# Shaping a nanobody against a bacterial SET domain methyltransferase

We begin with a nanobody that has no reliably predicted way of sitting on its target, a bacterial SET domain-containing protein-lysine N-methyltransferase.

Here is the target: MDKNLRYPLITGKSRIAGKGAFAGQAIAAKKKLGNMGGEIISYKEAQKRVKKQPGNVLFMVEFDNEDIALDASVNSNALRYINHSCDPNTYMRRAYRKVEFYTLRSVRKGEELTCDYGETHHDGKLPCRCGAKNCRGFI

And here is the starting nanobody: QLQLVESGGGLVQAGGSMRLSCAASRNIEIYVVGWHRQAPGKQRELVAKIGSDGTDYADSVKGRFTISRDNTKNTVYLQMNSLKVEDTAVYYCAAYLIYGFMTYWGQGTQVTVSS

This is the structural model for those sequences.
Amino acid sequence: MDKNLRYPLITGKSRIAGKGAFAGQAIAAKKKLGNMGGEIISYKEAQKRVKKQPGNVLFMVEFDNEDIALDASVNSNALRYINHSCDPNTYMRRAYRKVEFYTLRSVRKGEELTCDYGETHHDGKLPCRCGAKNCRGFI
Amino acid sequence: QLQLVESGGGLVQAGGSMRLSCAASRNIEIYVVGWHRQAPGKQRELVAKIGSDGTDYADSVKGRFTISRDNTKNTVYLQMNSLKVEDTAVYYCAAYLIYGFMTYWGQGTQVTVSS
């Protein structure tokens, strides 16, 4: 088990988009799942990597109070594959150069883990494919 | 936190042109930036987006609208030509990382196309 994870997580084919992350066991609400893996880089380095990767294949998370980002394209773990849902079962926190995930509610073994981009902001979103009955149509 | 401010909306006659601006509070080179619109009684829809890999447009605006970006001014533009009454909507600017979960939104600017 990856040392950045507190629970076993499984990656596999997602019904939402491509690869997804799934609970390897039942997990109670409000539990820390772990820290996203990756490389902390400067904003200047992030700009260079974006230019070298036409098609925007880099997976990055930025931090508001610093000119740095987490590039999760390298040294990743299962948390990278958590897909969006308008009715999510996890939330993400960005602080202190860490990207953490927590359960919002209990999840069963084998349940796909999802996060709402609205952890930070939700008004007027990109097209959404989560399949939730309460889907807002955007992410 | 990234802040986005739209401007340039207003009243225009059908067949006319208008340019919207989205000013960002910091450099936007690592983001995909898009314009969305919401007409009365309708869901918000993507109009156009621009990133390092190029641009993309909704079918309903192809050939009439052009998105562009000036990274030195941290600004994204939407040039709207051959406007139709059905283009009437509030237009919103949004920015996101392609694989990130965070989306930033502006407050919107009204575009009204009169016949």

Every structure and outcome we discuss is a computer prediction, not a laboratory measurement. Residues are numbered sequentially along each chain, without an antibody scheme. Each design is made from, and compared with, the best so far, which we call the incumbent.

## CDR3 and the target's Met60

We start in the binder's CDR3 loop with Y99G. It is predicted to bind better and becomes the incumbent. A defined pose appears, with the backbone of Gly99 hydrogen-bonded to that of target Met60. Perhaps losing the ring lets the two main chains approach.

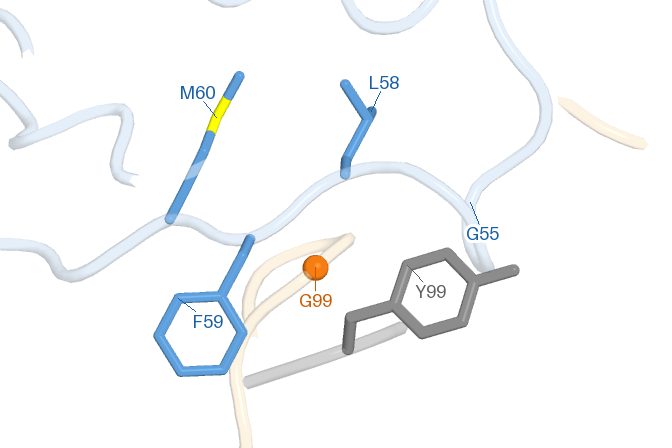
Y99G near target Leu58, Phe59 and Met60, with the old binder laid onto the new pose, the old side chain gray, the new residue orange and the target blue. In every panel, a dashed line is a polar contact in that particular model; the discussion ignores those that don't recur across predictions.

## CDR1, CDR2 and the target helix

In CDR1, Y31E sharply reduces predicted binding. Tyr31 hydrogen-bonds to target Tyr43 and Glu62 and rests against the latter, whereas the variant has no dependable pose. Repulsion between the two glutamates is a likely cause.

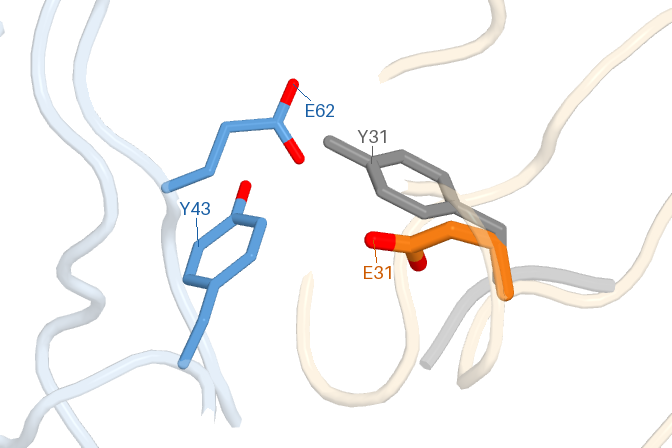
Y31E laid onto the earlier pose, beside target Tyr43 and Glu62.

Next door, I30Y leaves predicted binding essentially unchanged, so we keep isoleucine. Ile30 lies along a target helix, against Tyr43, Ala46, Gln47 and Val50; tyrosine meets Tyr43, Lys44 and Gln47. Contacts elsewhere come and go, apparently in an even trade.

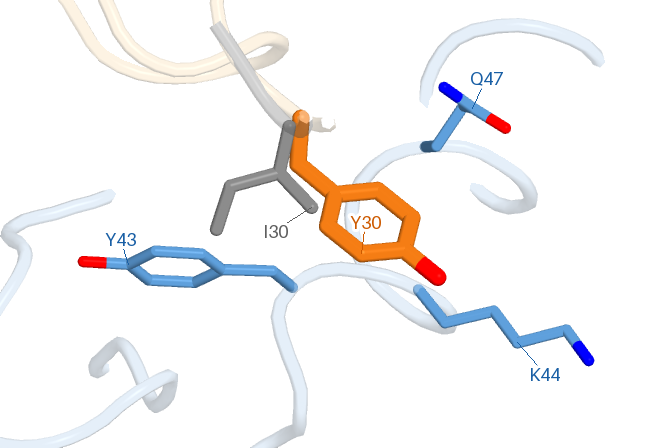
I30Y with target Tyr43, Lys44 and Gln47, the old binder laid onto the new pose.

With S52T, in CDR2, the modelled interface holds steady, and serine stays. Either small hydroxyl side chain only grazes target Val50. Binder Glu29 loses its hold on target Gln47 at no evident net cost.

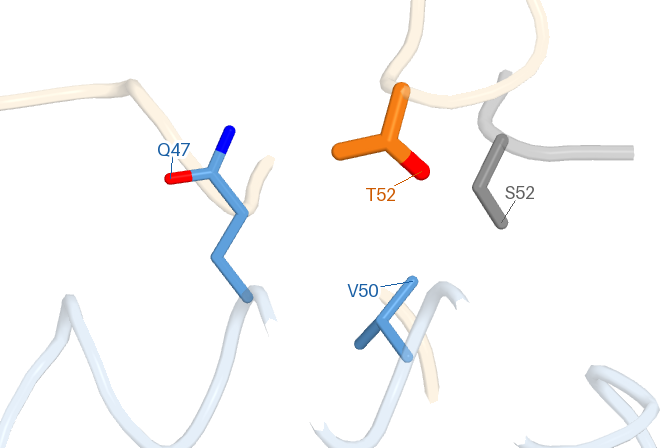
S52T beside target Gln47 and Val50.

## The loops around target Phe59 and Glu62

F101G, in CDR3, is predicted to stabilize the complex, and we carry it forward. Phe101 leans on target Phe59 and Tyr117, while glycine merely brushes Glu62 and Arg94. But the nanobody shifts, giving up some CDR1 hydrogen bonds as CDR2 engages target Gly55, Asn56 and Val57. The ring may have been obstructing a better overall fit.

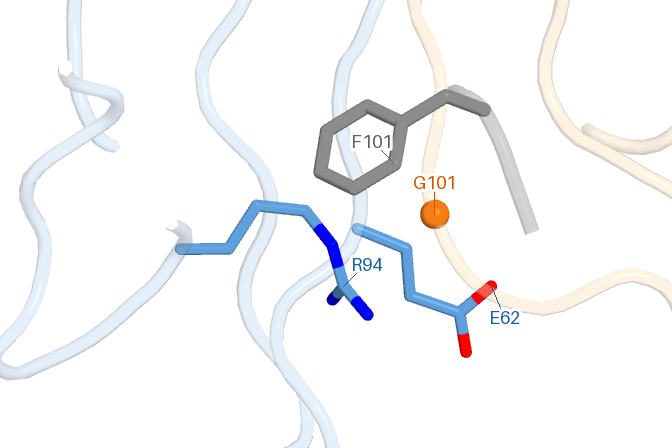
F101G with target Glu62 and Arg94, the old binder laid onto the new pose.

Now take I28E/S52R/Y96F/M102D. The modelled interface deteriorates badly, leaving no convincing pose. In the incumbent, Ser52 hydrogen-bonds to the target backbone at Gly55 and Asn56, and Tyr96 does so at Thr120. Binder Ile28 skims target Tyr43, and Met102 skims Asp64 and Arg94. We have added charges and removed hydroxyls together, so no single replacement takes the blame.

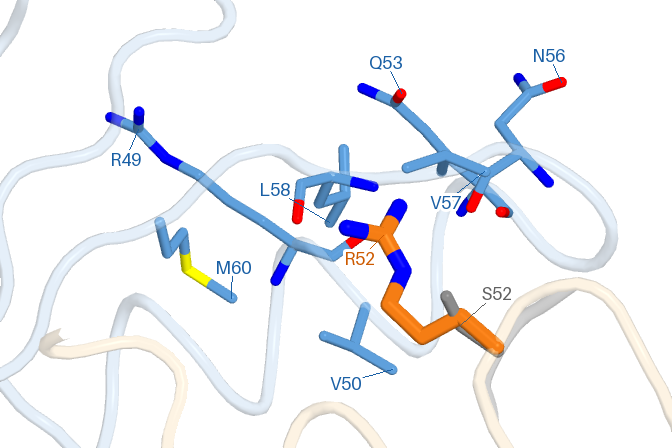
S52R laid onto the earlier pose, near target Val50, Asn56 and Val57.

The design E29D/Y31F/L97V/I98P is predicted to bind better and takes over as incumbent. In CDR1, shortening Glu29 exchanges a salt bridge to target Lys51 for faint contact with Tyr43 and Gln47, and Phe31 stays against target Glu62 without the hydrogen bond. In CDR3, Val97 adds target Val61 to leucine's contacts with Met60 and Glu62. Pro98 trades isoleucine's packing against target Val57 and Phe59 for a backbone hydrogen bond with Met60.

The pose moves too, and binder Arg26 gains hydrogen bonds to target Tyr43 and the backbone of Phe63 and Glu66. Proline may help set the loop's shape, but this design cannot separate the contributions.

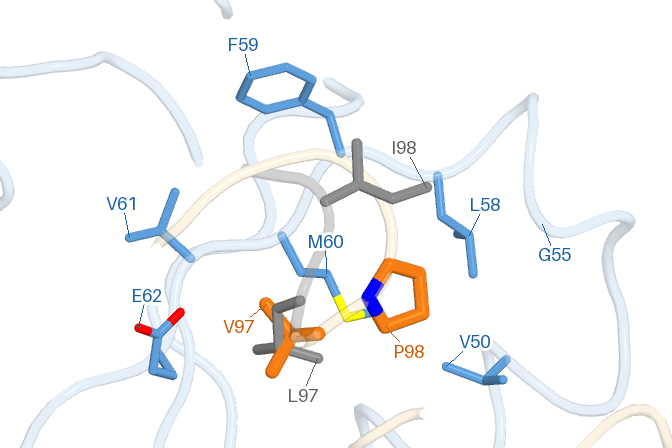
I98P and L97V along target Leu58 through Glu62.

What about reverting one replacement, with D29E? Predicted binding is about the same, and Asp29 remains. Glutamate turns those faint contacts into packing against target Tyr43 and a backbone hydrogen bond to Gln47, yet either acid seems to serve.

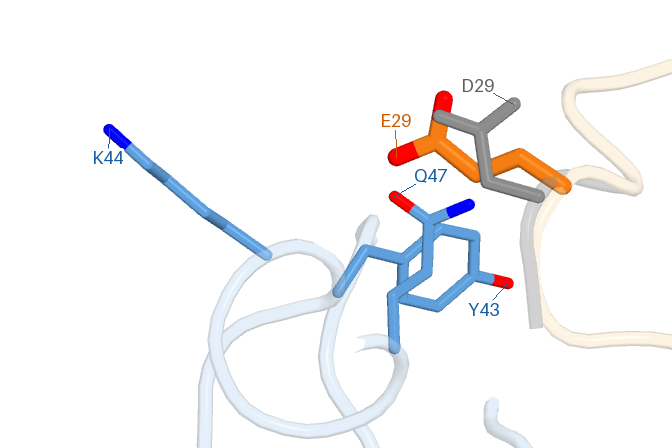
D29E beside target Tyr43, Lys44 and Gln47.

Back in CDR3, G101V is predicted to destabilize the complex greatly. Gly101 sits lightly among target Met60, Val61, Glu62, Met92, Tyr117 and His121. Valine presses against Phe59 and Tyr117 and pairs its backbone with Met60, while binder Arg26 and Asn27 lose contacts. As with phenylalanine, a side chain here may gain local packing at the expense of the wider fit.

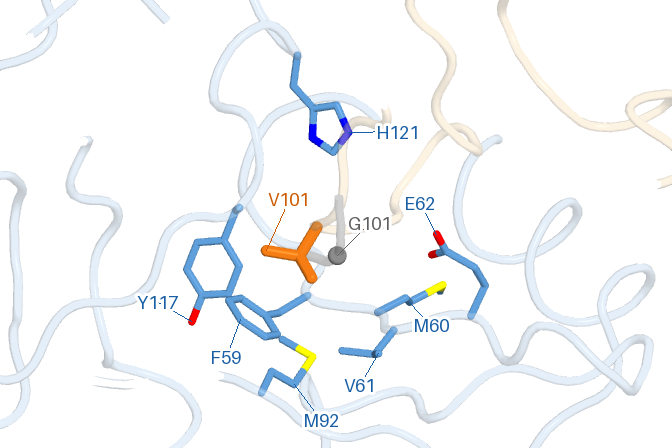
G101V among target Phe59, Met60, Glu62 and Tyr117.

## Contacts with the target's loops and helix

With R26G, in CDR1, predicted binding falls steeply and the pose becomes uncertain. Arg26 forms a salt bridge with target Asp67 and hydrogen-bonds to Tyr43 and the backbone of Phe63, Asp64 and Glu66. A long, positive hydrogen-bond donor suits this acidic loop, and glycine has no side chain to stand in for it.

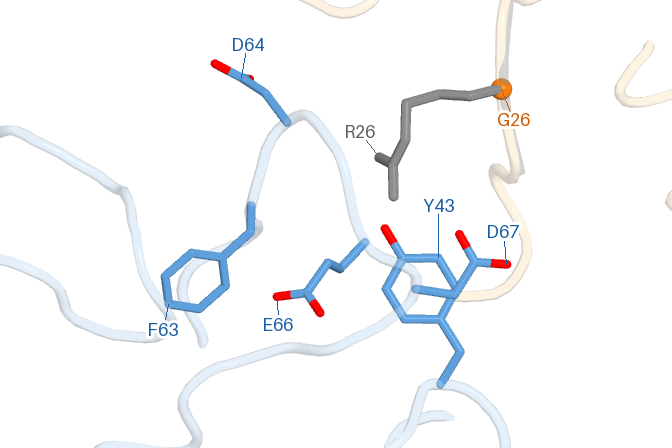
R26G laid onto the earlier pose, with target Tyr43, Phe63, Asp64, Glu66 and Asp67.

S52E is predicted to bind far worse. Ser52 now nestles against target Val50, and with glutamate the binder cannot be placed reliably. Since threonine was tolerated in an earlier pose, the trouble may be length or charge beside a nonpolar residue.

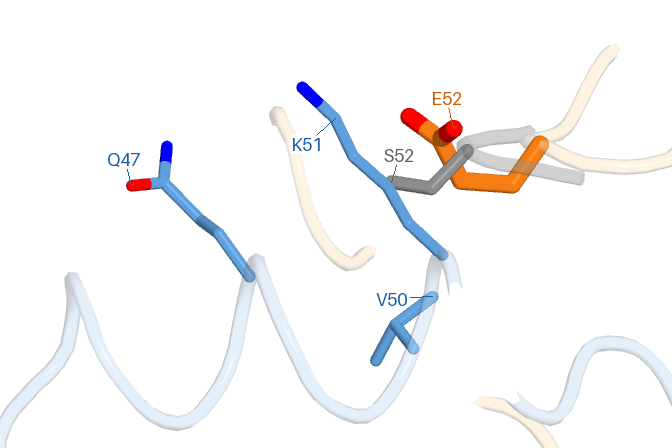
S52E near target Gln47, Val50 and Lys51.

Under I30D/V97P/G99D/G101M, the modelled interface deteriorates severely and no clear pose survives. The incumbent has Ile30 against the target helix, Val97 against target Met60 through Glu62, and the Gly99 backbone bonded to target His121. Charging a nonpolar contact, constraining the loop or crowding the light contacts of Gly101 could each contribute.

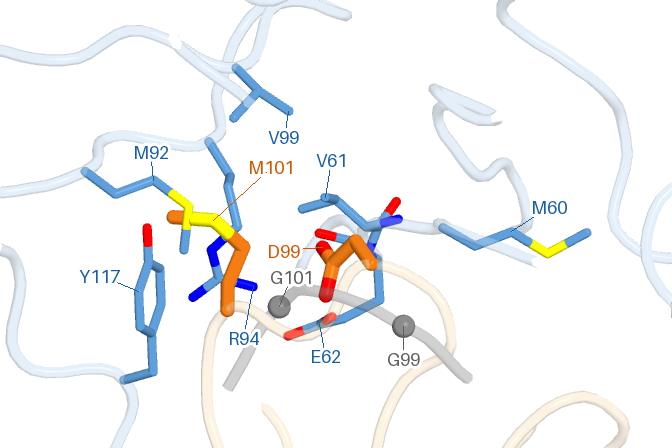
G101M and G99D laid onto the earlier pose, near target Met60, Glu62, Met92 and Tyr117.

Next comes R26L/P98L/G99H/G100F, for which predicted binding is greatly reduced, again without a settled pose. Besides removing the arginine, it alters a stretch that works through its backbone: Pro98 and Gly100 bond to target Met60, and Gly99 and Gly100 to target His121. Bulk may distort that stretch, though losing Arg26 could be enough.

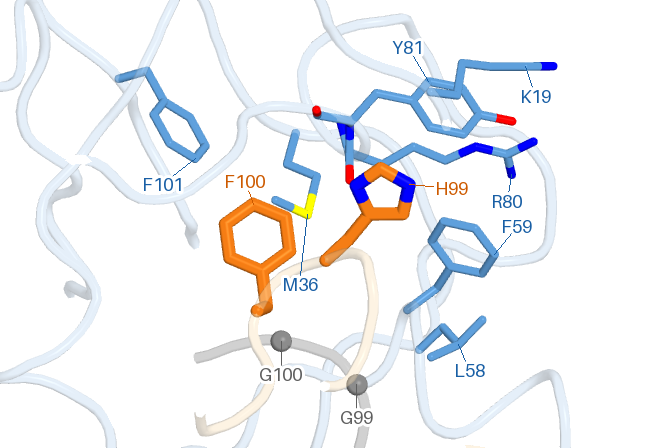
G100F and G99H with target residues including Leu58, Phe59, Arg80 and Tyr81.

## The base of CDR3

Y96R improves predicted binding and gives us a new incumbent. Tyr96 lies against target His121 and hydrogen-bonds to Asp123; arginine instead makes a salt bridge with Glu119. Positive charge plausibly suits this second acidic loop. CDR1 also readjusts, with Asn27 and Asp29 gaining hydrogen bonds to the target helix as Arg26 gives up some partners.

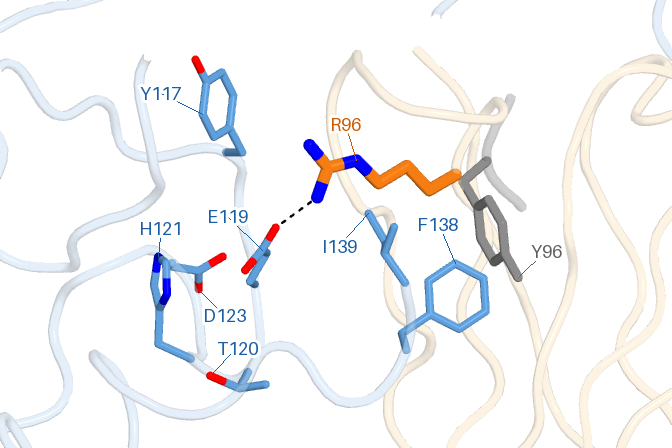
Y96R near target Glu119, Thr120, His121 and Asp123.

One position along, V97L is predicted to destabilize the complex substantially. Valine contacts target Met60 and Val61, and leucine reaches Glu62 as well. However, binder Gly100 loses its backbone bond to target Met60, and Asp53 its bond to target Gly55. The longer side chain may disturb the close approach of the chains.

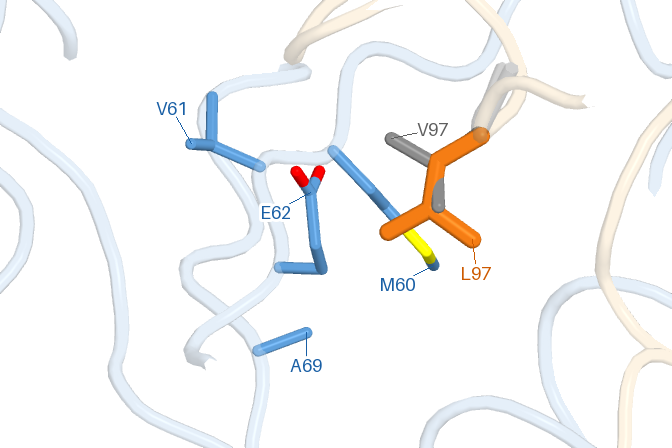
V97L beside target Met60, Val61, Glu62 and Ala69.

## CDR1 between target Tyr43 and Glu66

R26L, now on its own, is predicted to bind much worse, with no trustworthy pose. In this incumbent, Arg26 forms a salt bridge with target Glu66 and a hydrogen bond to the Phe63 backbone. Leucine fares like glycine, suggesting that bulk cannot substitute for those polar interactions.

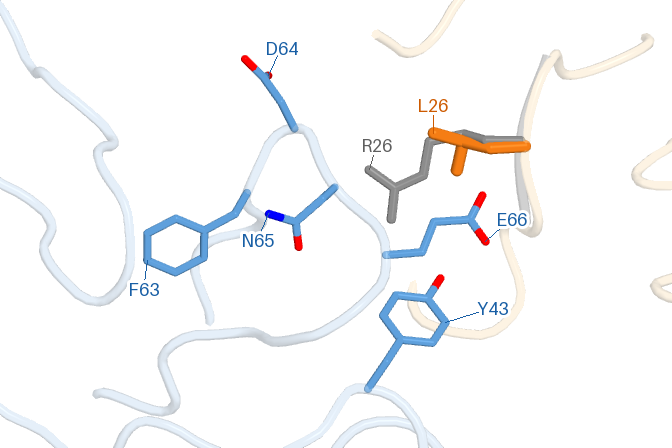
R26L laid onto the earlier pose, near target Tyr43 and Phe63 through Glu66.

With N27W, the modelled interface deteriorates markedly. Asn27 hydrogen-bonds to target Tyr43 through both side chain and backbone, and its backbone also bonds to Glu66. Tryptophan spreads across Tyr43, Gln47 and Asp67 without those bonds, apparently a poor exchange.

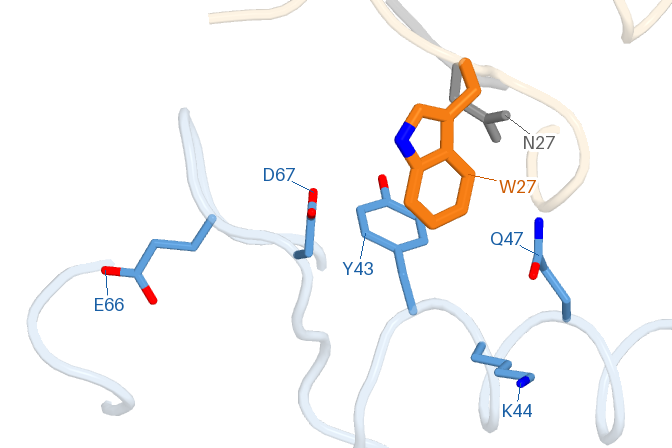
N27W among target Tyr43, Gln47, Glu66 and Asp67.

N27D reduces predicted binding, though less severely. Aspartate keeps the contacts with target Tyr43, but the backbone bond to Glu66 goes, as does the packing of binder Trp105 against target Thr120. A negative charge may be unwelcome so near the acidic loop.

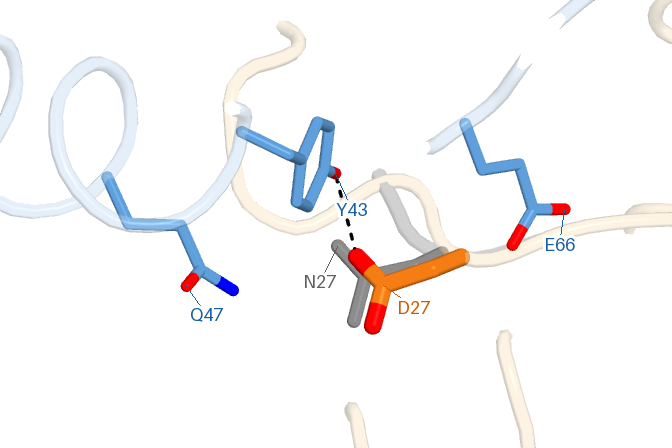
N27D beside target Tyr43, Gln47 and Glu66.

## The whole interface

The best design overall is the one that introduced Y96R. It carries E29D/Y31F/Y96R/L97V/I98P/Y99G/F101G, has a confidently modelled interface, and is predicted to bind far better than the start.

Its sequence is: QLQLVESGGGLVQAGGSMRLSCAASRNIDIFVVGWHRQAPGKQRELVAKIGSDGTDYADSVKGRFTISRDNTKNTVYLQMNSLKVEDTAVYYCAARVPGGGMTYWGQGTQVTVSS

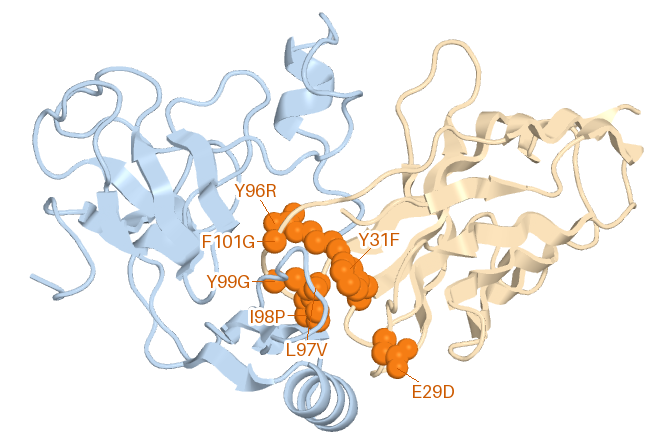
The final complex, with the target pale blue, the binder pale orange and side chains that differ from the start as orange spheres.

So what does this target want? At its acidic loops, the predictions favor arginine, with binder Arg26 facing target Glu66 and Arg96 facing Glu119. Along its helix, they favor a neutral hydrogen-bonding Asn27, a packing side chain at binder position 30, and a small hydroxyl at 52. Position 29 accepts either acid, and an aromatic ring at 31 suits target Glu62.

In CDR3, they favor compact residues: Val97, Pro98 and glycines from 99 to 101, with backbone pairing to target Met60. The unchanged Met102, Thr103, Tyr104 and framework Trp105 extend the interface across target Glu62, Met92, Arg94 and Tyr117 through Thr120, although none is tested alone.

The predictions disfavor removing binder Arg26, placing acids at 27, 31 or 52, and adding bulk at 27, 97 or 101, even when the larger side chain makes new contacts of its own.